The target is bacterial ribosomal RNA small subunit methyltransferase G.

Target sequence: MGPENSAAAELLGQGLEQLGIGLDEHARRRLLRYCEELQKWNRKINLIARNTSLPDIIEKHFLDSLTLLPVLSEMAPGPGPLLDVGSGAGFPGLVVKIARPARQVLLLEPRQRRSVFLRHIIRTLSLAGIEVSTARVEDDGPRPGDDNFAVITGRAVADVARFLKMVGPCAGPATIVACMQGPAGKRGWRQGSRVGNLRCLGWRETVLPFSGARRFILLFQTIR

Starting binder sequence: MMNPLDEYLLSLSDEEYRARVEMAFSMNDEDFNEYFASFGLPPEDPKHDSIFGYSPEEQDRMDN

This is the structural model for those sequences.
């Protein structure tokens, strides 16, 4: 393991310990390889902010995505499928897949170069039970049917209410919609707030381990 | 459904695949759109709705 891999492994391990999140060694190695590929290709394409430091990549993307795991254990346990809308460089959907391999994942990412990157990671890590689609959710997004998504995720969306209106048609009766936001995106949301066919169940707050950045996972379910 | 570029890349041996992926990621946006067009695909839209994607600006705002 090279010096950069050792530094990333140490940061990941320290962050997981502080957050109380368990990952086996295989998952940790896969996340580190994913981080390595992300750093390499971000020099050429805008997958995440250009010149993001290694500690920020680990904390603000990988550890941030991993904060979803306790919420999934509480709200949507088991291997039911996760739809990650606007997956970007794969956050949180690819991270969740690596951490919980039994869960089926569909990544929606309409940006073509980003979708090529996502498929590249899936191939590099030999991941099964995960697919990438370039569909725009509002046009050709998956709809409830024989199998419904257990979870629909969105991260750092600019307009949570608009996002909810667009993903609401994808949500089945038991589907949890999780919006991963910072303080600005959480502002104004209360338990019981309604948007389209969805109702806010509340949120879960986490403080990221190195920067102290506040993160909120807003939770929604279809109205009965 | 997988687009024609993704299908092409997945059809390659591991060695060929890595070379083609490295080439594709090394292109600027204009060259990549021309390469993408060679597979009959529409150009990448730089104004894609930020609601469904990440940008450096969106990530920075998340901390605020």
């Amino acid at each position: 393991m090279g010096p950069e891999n050792s530094a990333a492994a140490e940061l990941l391990g320290q962050g997981l310990e502080q957050l109380g999140i368990g990952l086996d060694e295989h998952a940790r190695r896969r996340l580190l390889r994913y981080c390595e590929e992300l750093q390499k290709w971000n020099r050429k394409i805008n997958l995440i902010a250009r010149n993001t430091s290694l500690p920020d990549i680990i904390e603000k993307h990988f550890l941030d995505s991993l904060t979803l795991l306790p919420v999934l254990s509480e709200m949507a346990p088991g291997p039911g499928p996760l739809l990650d809308v606007g997956s970007g460089a794969g956050f949180p959907g690819l991270v969740v897949k690596i951490a919980r391999p039994a869960r089926q994942v569909l990544l929606l990412e309409p940006r073509q170069r980003r979708s090529v990157f996502l498929r590249h990671i899936i191939r590099t890590l030999s991941l099964a039970g995960i697919e990438v689609s370039t569909a725009r959710v509002e046009d050709d997004g998956p709809r409830p049917g024989d199998d419904n998504f257990a979870v629909i995720t969105g991260r750092a969306v600019a307009d949570v209410a608009r996002f909810l209106k667009m993903v609401g048609p994808c949500a089945g009766p038991a589907t949890i919609v999780a919006c991963m936001q910072g303080p600005a995106g959480k502002r104004g949301w209360r338990q019981g707030s309604r948007v389209g066919n969805l109702r806010c169940l509340g949120w879960r707050e986490t403080v990221l381990p190195f920067s102290g950045a506040r993160r909120f996972i807003l939770l929604f379910q279809t109205i009965r | 459904m997988m687009n024609p570029l993704d299908e092409y890349l997945l059809s390659l041996s591991d060695e060929e695949y890595r070379a083609r992926v490295e080439m594709a990621f090394s292109m600027n946006d204009e060259d990549f759109n021309e390469y993408f067009a060679s597979f009959g695909l529409p150009p990448e839209d730089p104004k894609h709705d930020s609601i469904f994607g990440y940008s450096p600006e969106e990530q920075d705002r998340m901390d605020n």

All structures and outcomes here are computational predictions, not experimental measurements.

## Design 1

The binder's Phe36 rests against the target's Gln112. What does Phe36 to Lys do?

Result: Computed binding goes up sharply, and this becomes the working design. Lys36 still lies against Gln112, which now also meets binder residues Asn3, Leu5 and Asp6. Lysine may suit this polar spot better and let the binder's N-terminus settle in, although some polar contacts elsewhere are lost.

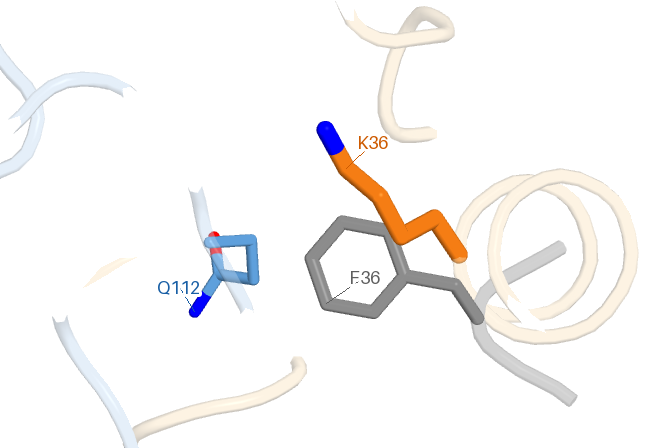
Phe36 to Lys beside target Gln112, with the old side chain gray, the new one orange and the target blue. The close-ups each come from a single predicted structure, whose polar contacts are dashed; a bond that most other predictions lack is treated as absent in the text.

## Design 2

Binder Asn28 hydrogen-bonds through its backbone to target Arg113. Does Asn28 to Ser matter?

Result: Predicted binding is about the same, so the working design stays. Serine keeps the bond, which probably depends little on the side chain.

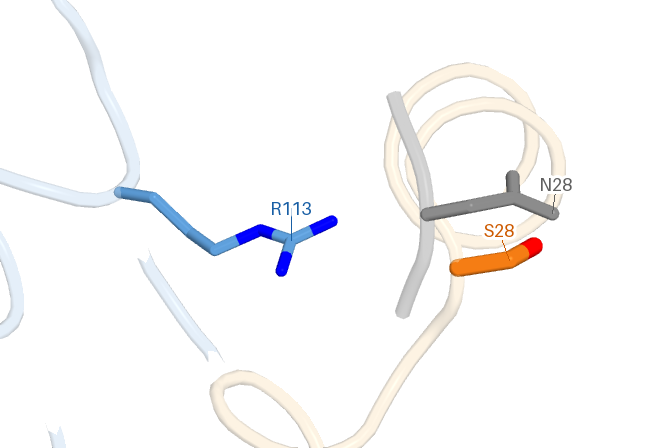
Asn28 to Ser beside target Arg113.

## Design 3

Tyr54, in a binder loop, has no consistent contact with the target. How does Tyr54 to Asn fare?

Result: Computed binding holds level, and the substitution is not kept. Asn54 hydrogen-bonds to target Arg155 and the backbone of Ser87 and Phe91. These bonds may only repay the cost of displacing water.

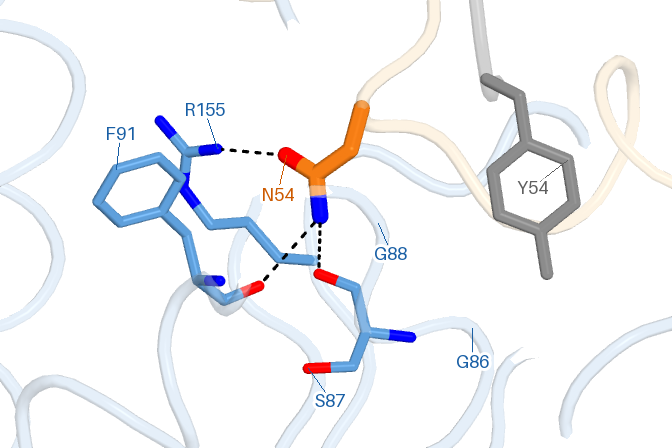
Tyr54 to Asn near target Ser87, Phe91 and Arg155, with the old binder overlaid on the new pose.

## Design 4

Ser26, in the binder's second helix, grazes target Trp41 and Lys44. What follows from Ser26 to Ala?

Result: No real change in binding is predicted, and Ser26 stays. Alanine is just as peripheral, suggesting that the hydroxyl adds little.

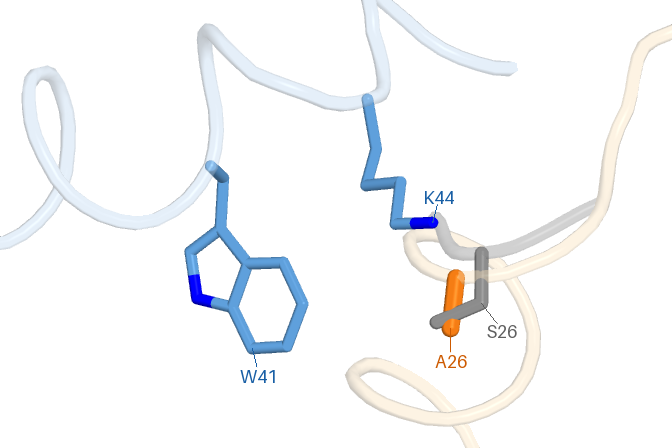
Ser26 to Ala near target Trp41 and Lys44.

## Design 5

The binder's terminal Asn64 shares a backbone hydrogen bond with target Ala184. What about Asn64 to Tyr?

Result: The design is predicted to bind about as well and is set aside. Tyr64 loses that bond and only brushes target Arg215. Binder Met62 also loses packing, perhaps offset by new contacts from binder Glu57 and Asp60.

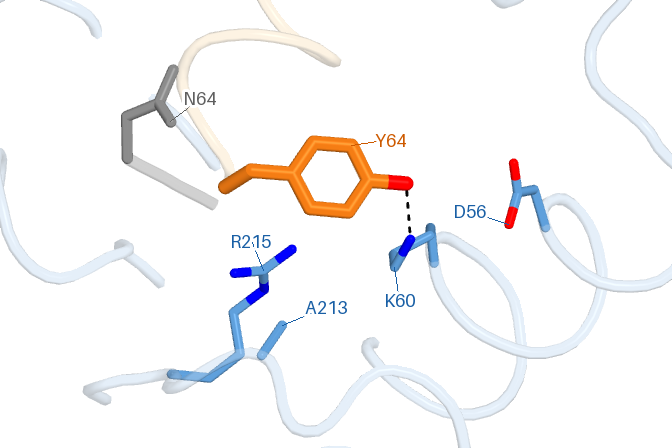
Asn64 to Tyr near target Lys60, Ala213 and Arg215.

## Design 6

Binder Glu22 forms a salt bridge with target Lys40 and leans on Trp41, while binder Tyr54 has no regular partner. What do Glu22 to Asp and Tyr54 to Phe do together?

Result: Computed binding goes down, and neither is kept. Phe54 meets target Arg155 and Ala156, but Asp22 retains only the Trp41 contact, and binder Phe25 and Pro56 lose some packing. Aspartate may be too short for the salt bridge, though either substitution could be responsible.

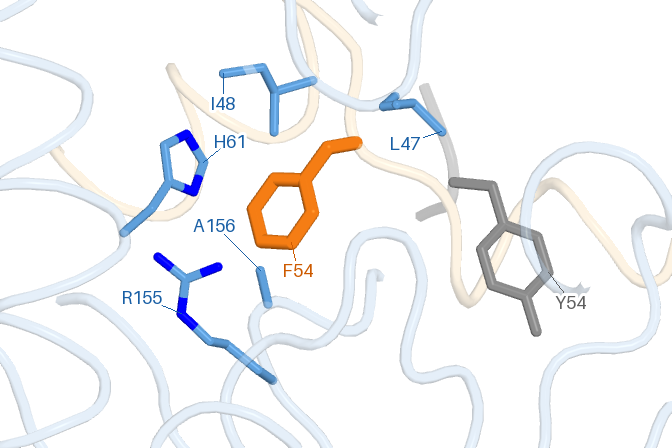
Tyr54 to Phe near target Arg155 and Ala156, with the old binder overlaid on the new pose.

## Design 7

Binder Glu22 pairs with target Lys40, and binder Ala24 just reaches target Arg113. How do Glu22 to Ile and Ala24 to Asp fare?

Result: The design is predicted to bind far worse and is dropped. It cannot be placed reliably on the target, so its contacts offer no explanation. Isoleucine cannot form the salt bridge, and aspartate may unsettle the helix.

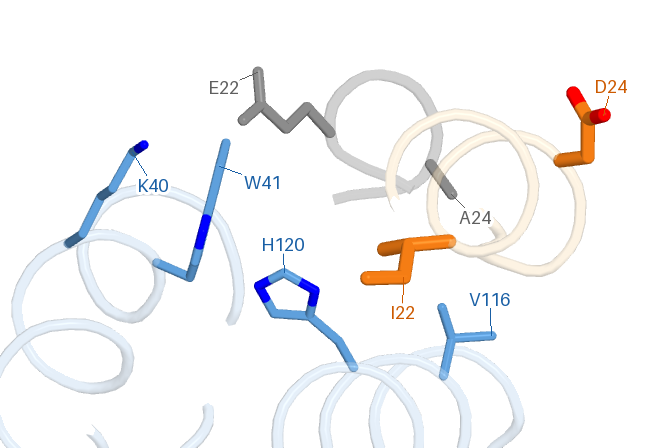
Glu22 to Ile and Ala24 to Asp, overlaid on the earlier pose, with target Lys40, Trp41, Val116 and His120.

## Design 8

Binder Asn28 bonds through its backbone to target Arg113, and binder Gly53 skims target Ala156 and Ala158. What happens with Asn28 to Ser plus Gly53 to Phe?

Result: The pair is predicted to boost binding, and both enter the working design. Ser28 now only brushes Arg113, while Phe53 reaches from its loop to target Val85, Gly86, Val157 and Phe163. Since Ser28 alone was neutral, the ring's cover of this hydrophobic patch is a plausible cause.

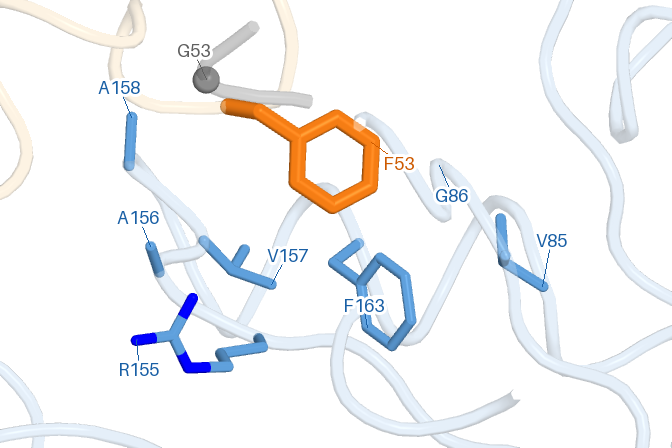
Gly53 to Phe among target Val85, Gly86, Val157 and Phe163.

## Design 9

Binder Val21 touches target Val116 and His120, and binder Phe53 occupies the hydrophobic patch. What do Val21 to Leu and Phe53 to Gly do?

Result: Computed binding hardly moves, so Val21 and Phe53 stay. Gly53 vacates the patch, while Leu21 contacts target Trp41 and His120. The larger leucine may compensate for the lost ring, or Phe53 may matter less than its contacts suggest.

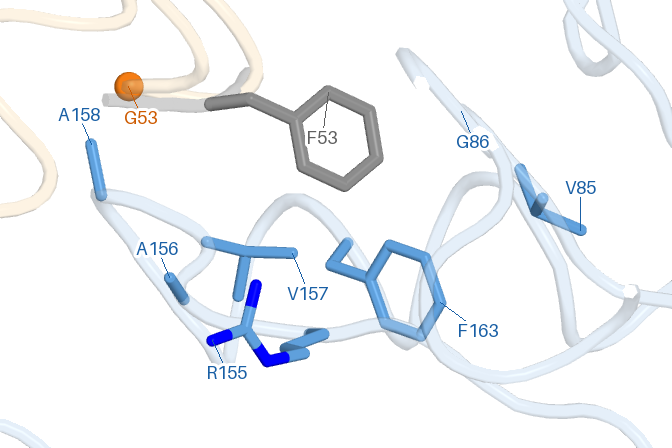
Phe53 to Gly near target Val85, Ala156, Ala158 and Phe163.

## Design 10

Binder Phe25 nestles among target Trp41, Ile45, Val116, Phe117 and His120, and binder Gln59 touches target Ala156. What about Phe25 to Thr with Gln59 to Glu?

Result: The pair is predicted to diminish binding and is discarded. Thr25 reaches only Trp41 and Ile45, while Glu59 gains a salt bridge with target Arg155. The lost hydrophobic packing probably outweighs that gain.

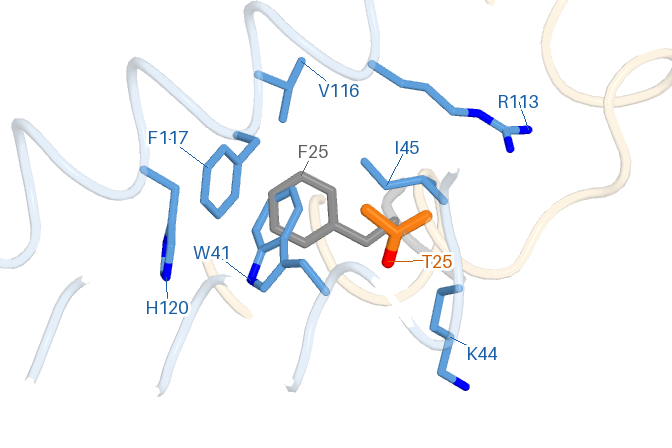
Phe25 to Thr among target Trp41, Ile45, Val116, Phe117 and His120.

## Design 11

Binder Leu10 lightly touches target Arg119 and Arg123, and binder Glu22 engages target Lys40 and Trp41. How do Leu10 to Tyr and Glu22 to Met fare?

Result: Computed binding goes down, leaving the working design as it is. Tyr10 stays marginal, and Met22 rests on Trp41 without a salt bridge. The missing charge is a likely cause, though it is not tested alone.

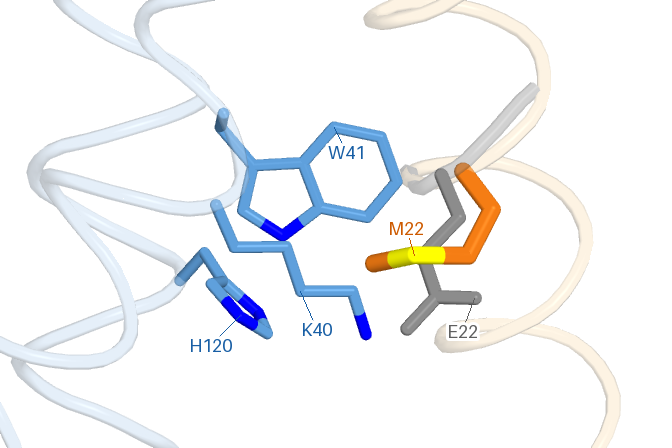
Glu22 to Met near target Lys40, Trp41 and His120.

## Design 12

Binder Asp6 hydrogen-bonds to target Gln112 and forms a salt bridge with Arg119, while binder Asn64 bonds to the backbone of target Ala184. What follows from Asp6 to Ile and Asn64 to Leu?

Result: Predicted binding falls steeply, and both are rejected. Ile6 lies against target Val116 and Arg119, Leu64 makes little contact, and those polar bonds disappear. Since losing the Ala184 bond was tolerated in Design 5, position 6 is the likelier cause.

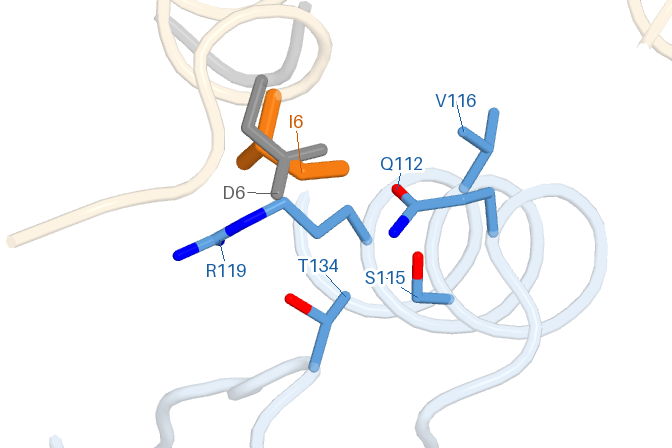
Asp6 to Ile near target Gln112, Val116 and Arg119.

## Design 13

Binder Leu10 sits at the fringe of target Arg119 and Arg123, and Gln59, in the binder's fifth helix, touches target Ala156. What do Leu10 to Ala and Gln59 to Tyr do?

Result: This design is predicted to bind better and becomes the working design. Ala10 remains peripheral. Tyr59 fits against target Lys60, His61, Arg155 and Ala156, and hydrogen-bonds to Asp64, Arg155 and the Lys60 backbone. A ring tipped with a hydroxyl seems well matched to this polar pocket, although Ala10 may contribute.

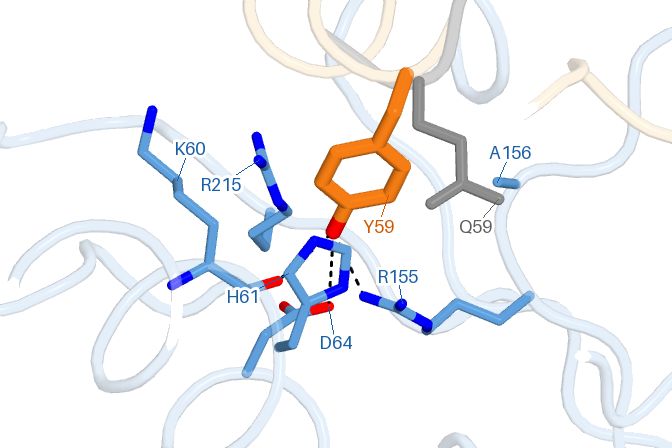
Gln59 to Tyr among target Lys60, His61, Asp64, Arg155 and Ala156.

## Design 14

Binder Phe32 lies across target Gln112 and Arg113, while binder Glu44 contacts target Arg111 and the Gln112 backbone. What happens with Phe32 to Asp and Glu44 to Asn?

Result: Computed binding goes down sharply, and neither is kept. Asp32 hydrogen-bonds to Gln112 but leaves Arg113, and Asn44 keeps only Arg111. Binder Met2, Asn3 and Asp6 lose or change partners, suggesting that the pair displaces the N-terminus.

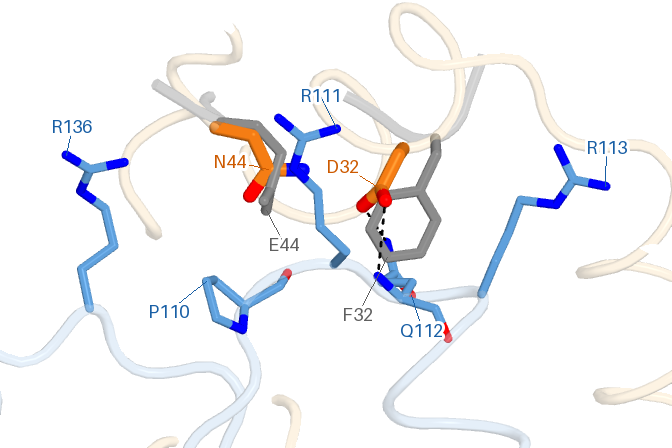
Phe32 to Asp and Glu44 to Asn near target Arg111, Gln112 and Arg113, with the old binder overlaid on the new pose.

## Design 15

Binder Ala24 grazes target Arg113, and binder Asp63 forms salt bridges with target Lys60 and Arg215. How do Ala24 to Gln and Asp63 to Phe fare?

Result: They are predicted to diminish binding greatly and are dropped. Gln24 bonds through its backbone to Arg113, and Phe63 contacts target Ala156, Gln181, Gly182 and Arg215. That packing probably cannot replace the salt bridges, and binder Tyr59 and Met62 lose contacts too.

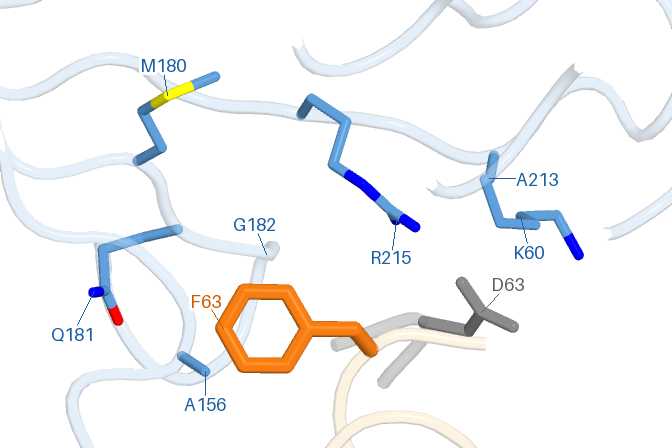
Asp63 to Phe near target Lys60, Ala156, Gln181 and Arg215.

## Design 16

Binder Leu12 bonds through its backbone to target Arg123, and binder Glu22 pairs with target Lys40. What about Leu12 to Asp with Glu22 to Met?

Result: The design is predicted to bind far worse and is not kept. No dependable placement emerges, so contacts cannot explain why. Met22 accompanied a milder loss in Design 11, hinting that Asp12 adds harm, perhaps by disturbing its loop.

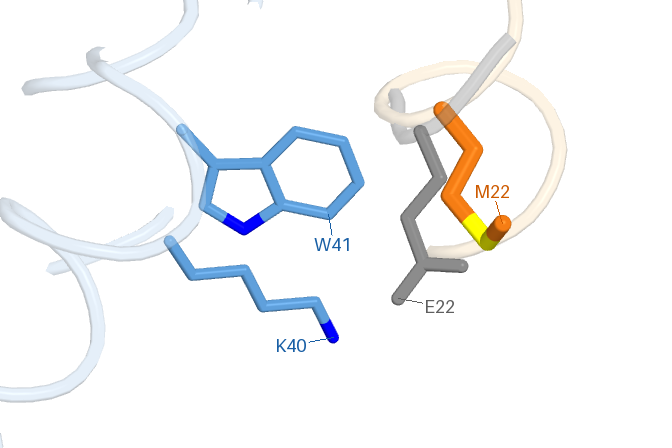
Glu22 to Met near target Lys40 and Trp41.

## The best design

Design 13 is the best overall and is predicted to bind far better than the start. It carries Leu10 to Ala, Asn28 to Ser, Phe36 to Lys, Gly53 to Phe and Gln59 to Tyr.

Final binder sequence: MMNPLDEYLASLSDEEYRARVEMAFSMSDEDFNEYKASFGLPPEDPKHDSIFFYSPEEYDRMDN

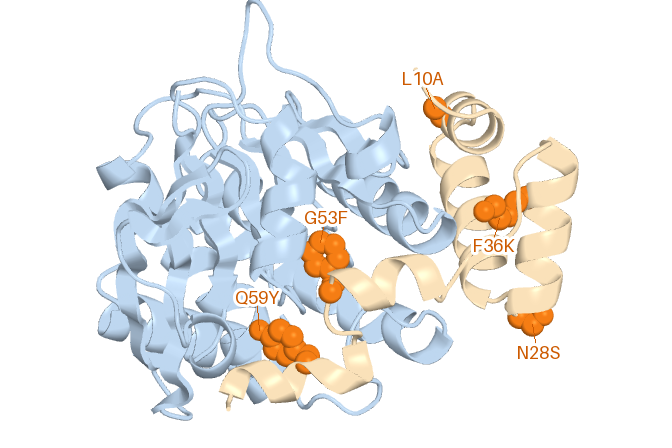
The final complex, with the target pale blue, the binder pale orange and side chains that differ from the start as orange spheres.

## What this target wants

The predictions favor acidic binder residues facing the target's basic ones: Asp6 at Arg119, Glu22 at Lys40, and Asp63 at Lys60 and Arg215. They also favor aromatic binder residues: Phe25 in the hydrophobic cluster around target Trp41, Phe32 across target Gln112 and Arg113, Tyr59 in the polar pocket by target Arg155 and, less certainly, Phe53 by target Phe163. These preferences are inferred from paired substitutions. Only the large gain from lysine over phenylalanine at binder position 36 comes from a single one.

Binder positions 26, 28, 54 and 64 tolerate the single substitutions tried. The predictions argue against trading salt bridges for hydrophobic side chains, shortening Glu22, or replacing the rings at 25 and 32 with small polar residues, and they suggest caution with aspartate at 12 or 24.